# Reading a designed minibinder interface, mutation by mutation: a bacterial DUF5619 domain

Target, a bacterial DUF5619 domain-containing protein: METCVPLRRDMLVNPVDIRVDDPSLDFAAAKKIADEAARRISPDATLLAWFDRKEGAFSPVWGCSGRAKPSWLVYAESRGGNIVIDINDEAYVFVYLG

Starting minibinder, 91 residues: SEKELKELMKAVDKHLTEKEIKKITKELQEELPKITLKDVKKIFKEFKKAVKKHSKILIKQYKFQDTEKEIKNFVIGNFVLFAIEVYKKNN

Co-folded model of the target and the binder:
């Protein structure tokens, strides 16, 4: 799989910033926090895409080559993603359709 | 594991039904106007092979999905991006 364009904060539209002071924070814990935050904005919020900097992981996984933005972010925006939860300065980013 | 791969492949088949593939084809045509339903059905067969090839990563991500709705979005999102890449490479 080719190298993806690195995520930058300026690519995110209206992110909700959350600070979690927990050095053991992992993806599962981050997702639980993000889900709760998204559901407060929209009870029917549906996860479309996400990014985990520590693991170098993201979903959906295809389409990295030659894009100006990460493909998972472009995908989420194309599906109407309108809730962006940004945990610890892009350590974890979650995009929902609300 | 082989058990986890079987669960992932079952989820792929469950959520990428013929009805859903038709819906995805209409959505793909907005970006790729010449893509046909026949193309997308052929790409779906390739997608299942690709999921097996990249199973370690996809199984790990599948296990983080908490609801059937999240599983559906995970499957559809990966298929849509895969389809765009495959179609553009071949056309």
């Amino acid at each position: 799989m080719e190298t993806c364009v690195p995520l930058r904060r300026d690519m995110l539209v209206n992110p909700v910033d959350i600070r979690v002071d927990d050095p053991s924070l992992d993806f599962a814990a981050a997702k639980k926090i993000a889900d709760e935050a998204a559901r407060r904005i929209s009870p029917d919020a549906t996860l479309l895409a996400w990014f985990d900097r520590k693991e170098g992981a993201f979903s959906p996984v295809w389409g990295c080559s030659g894009r100006a933005k990460p493909s998972w972010l472009v995908y989420a925006e194309s599906r109407g993603g309108n809730i962006v939860i940004d945990i610890n300065d892009e350590a974890y980013v979650f995009v929902y359709l609300g | 594991s082989e058990k986890e791969l079987k669960e992932l492949m079952k989820a792929v088949d469950k959520h990428l039904t013929e009805k859903e593939i038709k819906k995805i084809t209409k959505e793909l045509q907005e970006e790729l106007p010449k893509i046909t339903l026949k193309d997308v059905k052929k790409i779906f067969k390739e997608f299942k092979k690709a999921v097996k090839k990249h199973s370690k990563i996809l199984i790990k991500q599948y296990k983080f999905q908490d609801t059937e709705k999240e599983i559906k979005n995970f499957v559809i999102g990966n298929f849509v991006l895969f389809a765009i890449e495959v179609y553009k490479k071949n056309n």

The site on the target combines helix residues (F27, A28, K31, D35, S71, Y75, R79), strand residues (T46, L47, W50, F58, S59) and loop residues (E2, D44, E55, P60, V61, W62, G63). It offers exposed aromatics, notably W50 and W62, beside a charged patch containing K31 and D35.

The binder meets it mainly with helices 3 and 4. F47, L58, N78, L81 and F82 all pack against the target's W62. Q61 sits on W50, F64 on F27, and E70 pairs with K31. Binder N73 and N78 also hydrogen-bond to target backbone, at L47 and V61.

Structures and outcomes alike are a prediction model's view of the interface; nothing here was measured in a lab. Each variant below was built on the best design so far and compared with it.

## 1. T67->N

T67 lies in the binder loop between helices 3 and 4. It had no steady contact with the target, and the mutation swaps one small polar side chain for another.

This variant is predicted to be beneficial, by a plain margin, so N67 was carried forward. N67 made no steady target contact either. The contacts don't explain the gain; an effect within the binder's own loop is possible but not shown.

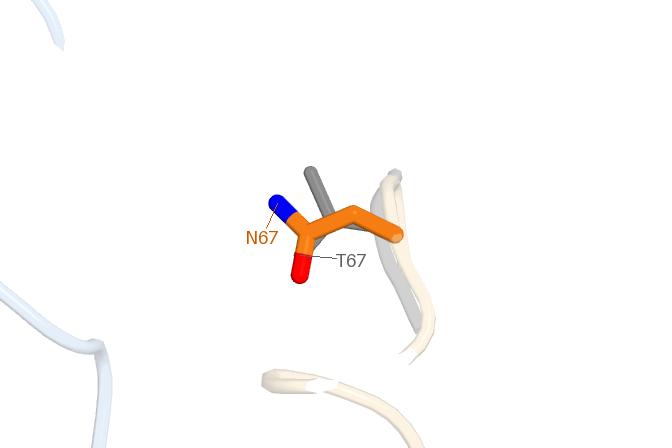
Close-up of T67->N, with the old side chain in gray and the new one in orange; no target residue is close enough to be drawn. Each close-up shows one of several predicted models, with close polar atoms joined by dashes; the text goes by what most predictions agree on, which may be fewer bonds.

## 2. N73->F / F82->I

Both positions are on helix 4. The N73 side chain hydrogen-bonded to the backbone of target L47, while F82 packed against target W62. The variant puts an aromatic where there was an amide, and an aliphatic where there was an aromatic.

It ranked far lower, and the best design so far stayed in place. The model could not settle on a placement for either new side chain. Losing a polar partner at 73 and an aromatic at 82 could both matter, but this pair cannot divide the blame.

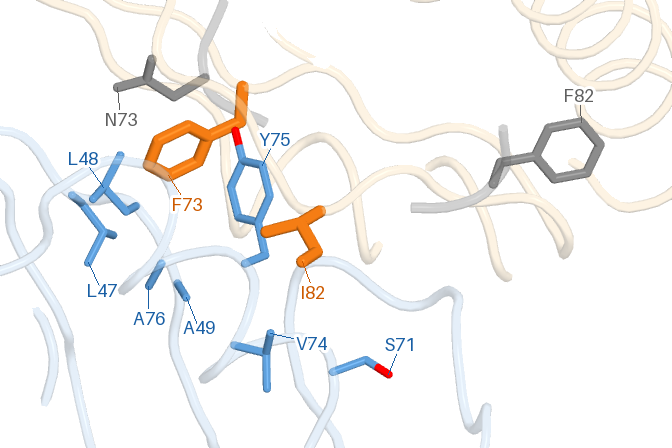
Close-up of N73->F and F82->I laid onto the earlier design's pose, near target residues L47, L48, A49, S71, V74, Y75 and A76.

## 3. E27->R / F47->M

E27, on helix 2, formed a salt bridge with target R79. F47, on helix 3, packed against target W62. One mutation reverses a charge; the other replaces an aromatic ring with a flexible thioether chain.

Predicted binding was much weaker, and the variant was not kept. R27 now lay against R79, placing two positive charges together, and M47 had no steady contact with the target. Charge repulsion is a likely contributor, though the lost F47 packing may count as much.

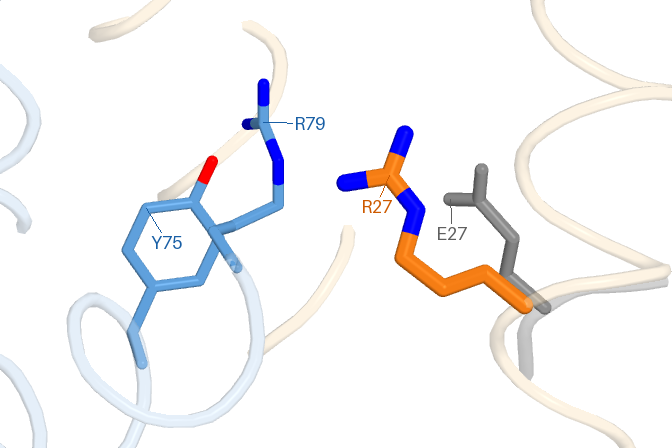
Close-up of E27->R beside target residues Y75 and R79.

## 4. F64->Y / N73->A

F64, near the end of helix 3, packed on target F27. N73 still had its side-chain hydrogen bond to the backbone of target L47. The first mutation adds a hydroxyl to a ring; the second trims an amide to a methyl group.

The variant is predicted to be deleterious, though not drastically, and was set aside. Y64 kept F27 and also reached target W50, while A73 made only slight contact with L47 and Y75. The missing hydrogen bond at 73 is a reasonable suspect, but that needs the tyrosine tested alone.

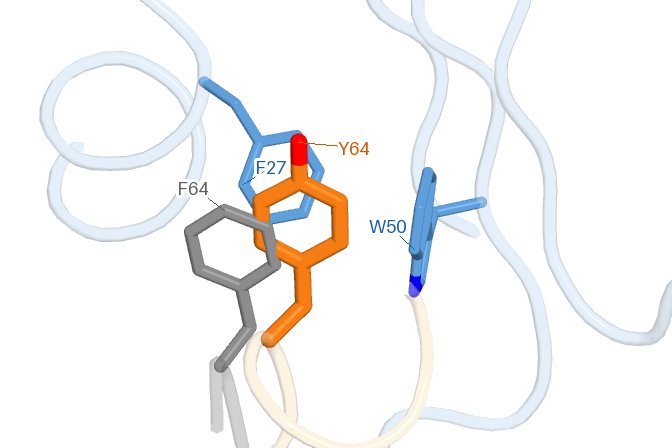
Close-up of F64->Y beside target residues F27 and W50.

## 5. E70->D / F82->H

E70, on helix 4, formed a salt bridge with target K31 and packed on target L47, despite sitting close to the like-charged D35. F82 packed on target W62. The mutations shorten the acid and exchange a phenylalanine for a more polar ring.

This one ranked far lower and was not carried forward. D70 kept the K31 salt bridge and gained a side-chain hydrogen bond to the backbone of L47, but no longer packed on that residue. H82 still packed on W62, and binder E85 lost its hydrogen bond to the backbone of G63. Histidine's greater polarity may suit the W62 surface poorly, though the two mutations remain entangled.

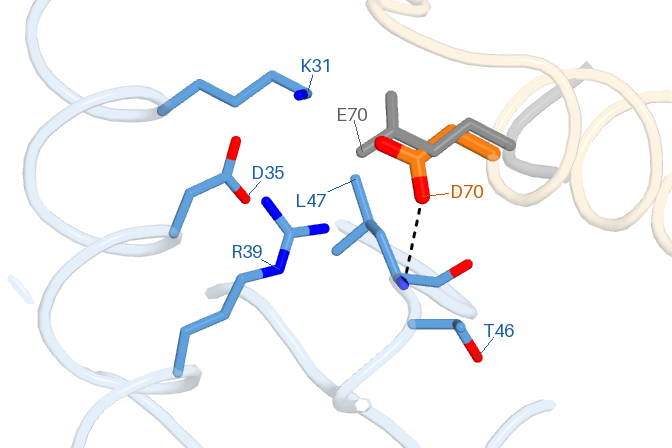
Close-up of E70->D beside target residues K31, D35, R39, T46 and L47.

## 6. F64->Y

Here the tyrosine was tried by itself. F64 packed on target F27, and the mutation keeps the aromatic ring while adding a polar hydroxyl.

The prediction was neutral: about level with the best design so far, which was retained. Y64 still packed on F27, so preserving the aromatic contact probably preserved the ranking. This also makes N73->A the likelier source of the drop in variant 4.

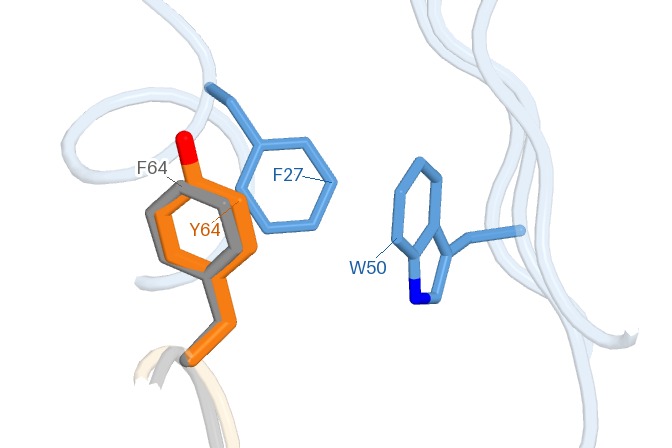
Close-up of F64->Y on its own, beside target residues F27 and W50.

## 7. Q61->R

Q61, on helix 3, did two jobs: it packed on target W50, and its side chain hydrogen-bonded to the backbone of target F58. Arginine is longer and positively charged.

The variant ranked lower, so Q61 stayed. R61 kept both interactions and added packing on A57 and V61, while F64 picked up contact with W50. Elsewhere, E85 lost its hydrogen bond to the backbone of G63. More contact did not mean a better prediction; the added bulk and charge may fit this spot less well than the neutral amide.

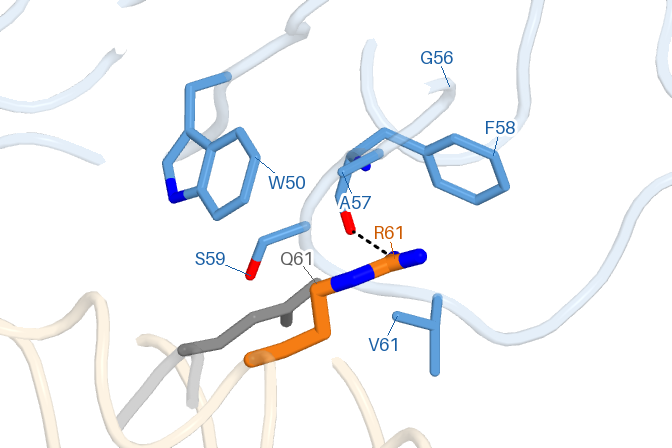
Close-up of Q61->R beside target residues W50, G56, A57, F58, S59 and V61.

## 8. F64->E / N78->T

F64 packed on target F27. N78, on helix 4, packed on target P60 and W62, and its side chain hydrogen-bonded to the backbone of V61. The variant places an acid at the first position and a shorter, branched alcohol at the second.

Predicted binding was far weaker, and neither mutation was kept. The model gave no reliable placement for E64 or T78. Putting a charge where an aromatic met F27 is a plausible problem, as is losing the amide at 78, but the two cannot be separated here.

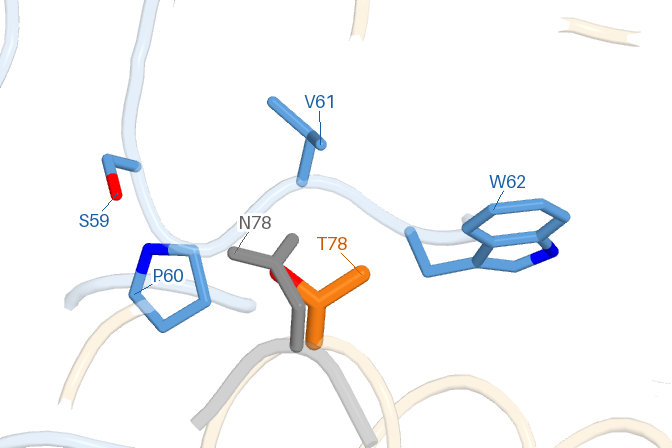
Close-up of N78->T beside target residues S59, P60, V61 and W62.

## 9. F82->I

This variant isolates one mutation from variant 2. F82 packed on target W62; isoleucine is still hydrophobic, but smaller and not aromatic.

It is predicted to be strongly deleterious, and F82 was retained. I82 had no dependable position at the interface. The likely reason is the loss of the aromatic ring facing W62, and this change alone is enough for a large drop.

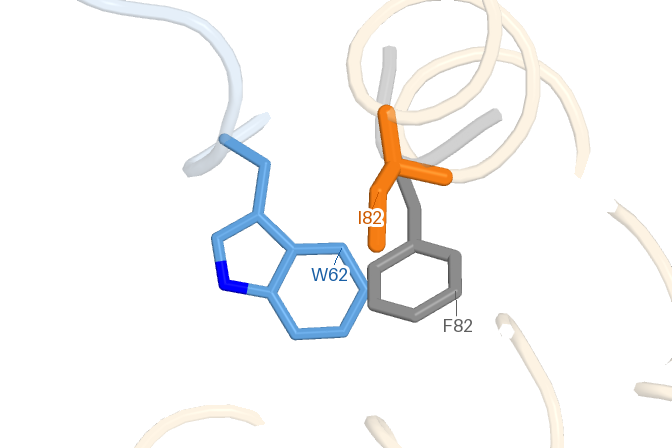
Close-up of F82->I beside target residue W62.

## 10. Q61->D / K88->L

Q61 still packed on W50 and hydrogen-bonded to the backbone of F58. K88, toward the end of helix 4, sat near target R67, a like charge. The mutations introduce a short acid at 61 and remove the positive charge at 88.

The variant ranked lower, and the best design so far stood. D61 still packed on W50 but lost the hydrogen bond to F58, and L88 made no steady contact. N73 also lost its bond to the backbone of L47. The shorter, charged side chain at 61 is a probable weakness, though K88->L was not tested separately.

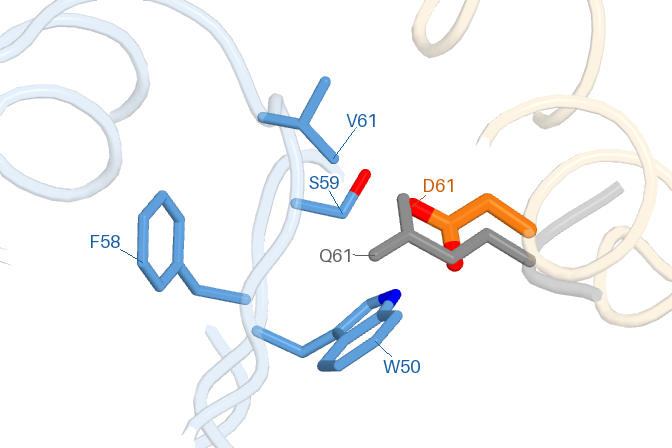
Close-up of Q61->D beside target residues W50, F58, S59 and V61.

## 11. N78->L

N78 packed on P60 and W62 while its side chain hydrogen-bonded to the backbone of V61. Leucine is similar in size but cannot form that bond.

Predicted binding fell sharply, and N78 was kept. L78 could not be placed with confidence. Since size barely changed, the lost amide is the likeliest cause.

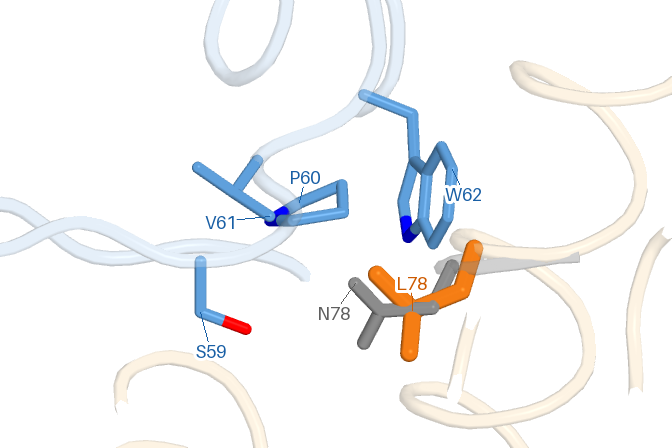
Close-up of N78->L beside target residues S59, P60, V61 and W62.

## 12. A50->L / E70->G

A50, on helix 3, only grazed target W62. E70 carried the K31 salt bridge and the packing on L47. The variant enlarges the first side chain and removes the second altogether.

It ranked far lower and was dropped. L50 gained little, still only brushing W62, while G70 had no steady contact. N73 newly packed on L48, E85 came near the like-charged E2, and V80 lost its packing on Y75. Losing the acid opposite K31 is a sensible explanation, but added bulk at 50 could also have contributed.

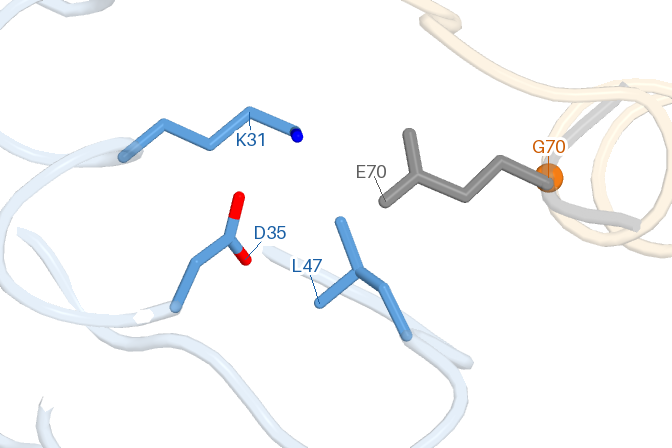
Close-up of E70->G beside target residues K31, D35 and L47.

## 13. D66->S / F74->W

D66, in the loop before helix 4, formed a salt bridge with target K31 but also lay near the like-charged D35. F74, on helix 4, barely met target S59. The variant swaps an acid for a small neutral alcohol and a phenylalanine for a larger aromatic with a polar NH.

The pair is predicted to be beneficial, by a plain margin, and both mutations were carried forward. S66 hydrogen-bonded to K31, and W74 formed a hydrogen bond with S59, although N73 lost its bond to the backbone of L47. Relief from D35 and the new S59 contact may each have helped; their shares are unknown.

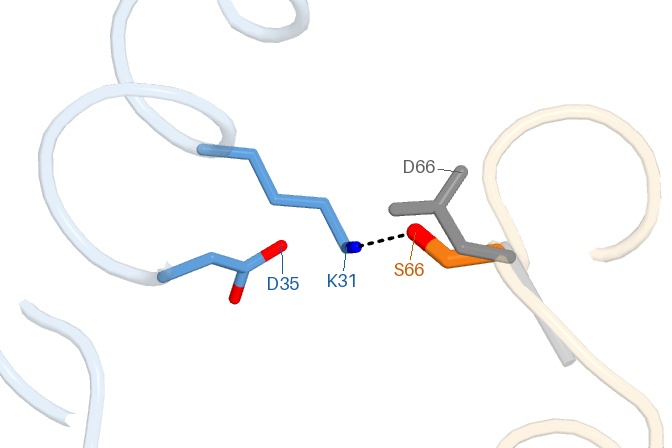
Close-up of D66->S beside target residues K31 and D35.

## 14. K69->S / E85->D

K69, at the start of helix 4, packed on and hydrogen-bonded to target T46. The E85 side chain hydrogen-bonded to the backbone of G63 but sat near the like-charged E2. Both mutations shorten the side chain.

The result was neutral, and the best design so far was left unchanged. S69 had only slight contact with T46, while D85 kept its bond to G63 and was no longer close to E2. A small loss and a small gain may have cancelled out.

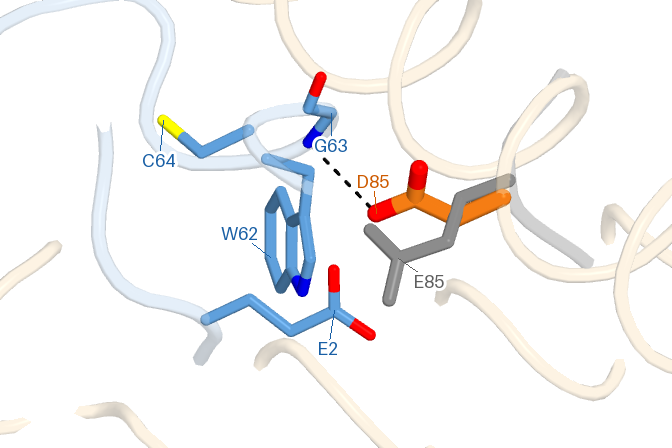
Close-up of E85->D beside target residues E2, W62, G63 and C64.

## 15. L58->I

L58, on helix 3, packed on target V61 and W62. Isoleucine has the same number of carbons, but branches closer to the backbone.

This variant ranked far lower, so leucine stayed. I58 still packed on W62 but lost V61. The changed side-chain shape probably fits the pocket less well.

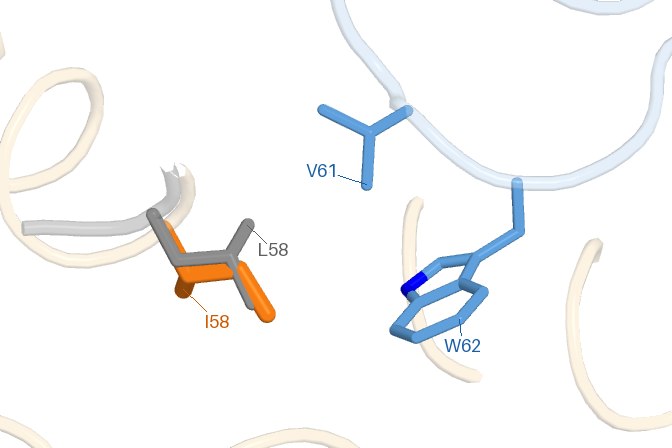
Close-up of L58->I beside target residues V61 and W62.

## 16. L81->W

L81, on helix 4, packed on four target residues: P60, W62, S71 and Y75. Tryptophan is much larger.

The mutation is predicted to be strongly deleterious and was rejected. W81 packed on W62, R67, S71 and V74, and its side chain hydrogen-bonded to the backbone of S71. It lost P60 and Y75, and E85 lost its bond to G63. The extra size likely disturbed a close fit, despite the new contacts.

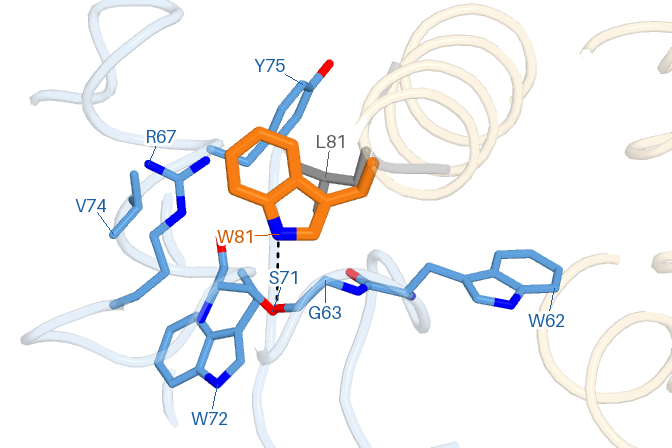
Close-up of L81->W beside target residues W62, G63, R67, S71, W72, V74 and Y75.

## 17. E70->W / N78->M

E70 held its salt bridge to K31 and packed on L47; N78 packed on P60 and W62 and bonded to the backbone of V61. Both polar side chains become large and mostly hydrophobic.

Predicted binding was far weaker, and neither mutation was adopted. W70 and M78 both lacked a trustworthy placement. Loss of the acid and of the amide could each be responsible, and the pair leaves that open.

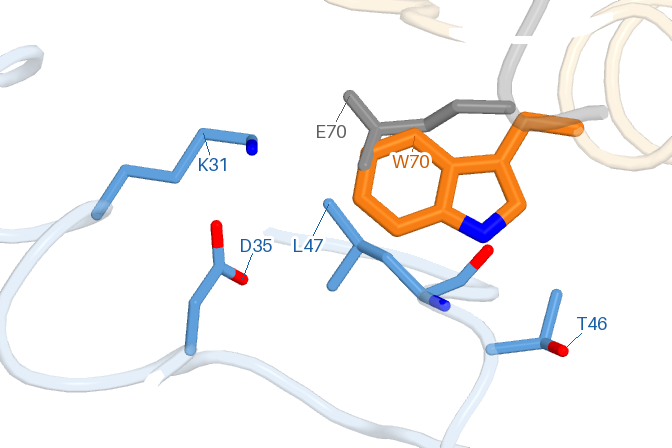
Close-up of E70->W beside target residues K31, D35, T46 and L47.

## 18. F64->V

F64 packed on target F27. Valine keeps the hydrophobic character but is smaller and has no ring.

It ranked lower, so phenylalanine remained. V64 still touched F27, which suggests that contact alone is not enough: the smaller side chain probably covers less of that surface.

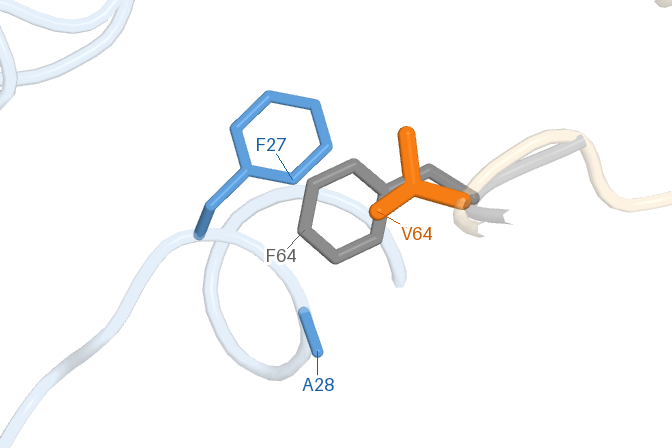
Close-up of F64->V beside target residues F27 and A28.

## 19. Q61->L

Q61 packed on W50 and hydrogen-bonded to the backbone of F58. Leucine can do the first but not the second.

The variant ranked far lower, and Q61 was kept. L61 packed on W50 and V61, and F64 gained contact with W50, but the bond to F58 was gone. An unmet polar partner is the likely cost.

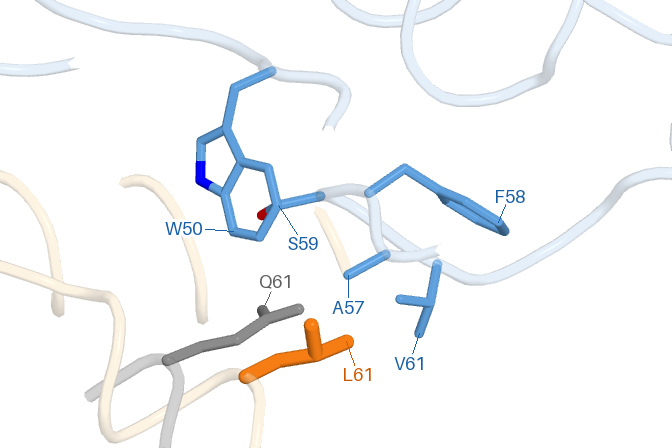
Close-up of Q61->L beside target residues W50, A57, F58, S59 and V61.

## The final design

The overall best is the starting design plus T67->N, D66->S and F74->W. It is predicted to rank far higher than the start, with a confidently modelled interface.

Final minibinder: SEKELKELMKAVDKHLTEKEIKKITKELQEELPKITLKDVKKIFKEFKKAVKKHSKILIKQYKFQSNEKEIKNWVIGNFVLFAIEVYKKNN

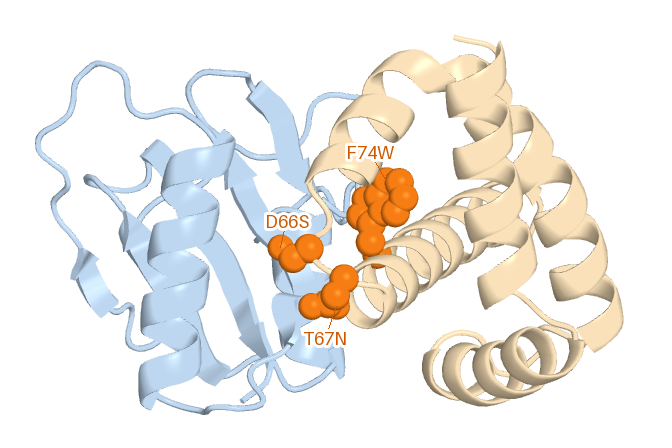
The whole final complex, with the target in pale blue, the binder in pale orange, and the side chains that differ from the start as orange spheres.

## What this target wants from a binder

The predictions favor a closely fitted hydrophobic surface around target W62. Keep leucine at binder 58 and 81, and phenylalanine at 82: isoleucine at 58 or 82, or tryptophan at 81, each brought a large predicted loss alone. F47 probably belongs to this group, but was only changed alongside E27.

Position 64 needs an aromatic facing F27. Tyrosine matched phenylalanine, while valine fell behind.

Two amides deserve protection. Q61 combines packing on W50 with a bond to the backbone of F58, and arginine and leucine both ranked lower alone. N78 pairs with the backbone of V61, and leucine there was very costly. N73 looks helpful, but less essential: the best design lost its bond to L47 and still improved.

For charge, the predictions favor an acid at 70 facing K31 and one at 27 facing R79, though neither was tested alone. At 66, a small polar residue appears sufficient, and tryptophan at 74 may add a bond to S59; those two changes came together.

Avoid trading matched polar groups for grease, placing positive charge by R79, or assuming that more contacts mean stronger predicted binding. Loop position 67 is a reminder that a residue without target contacts can still shift the prediction.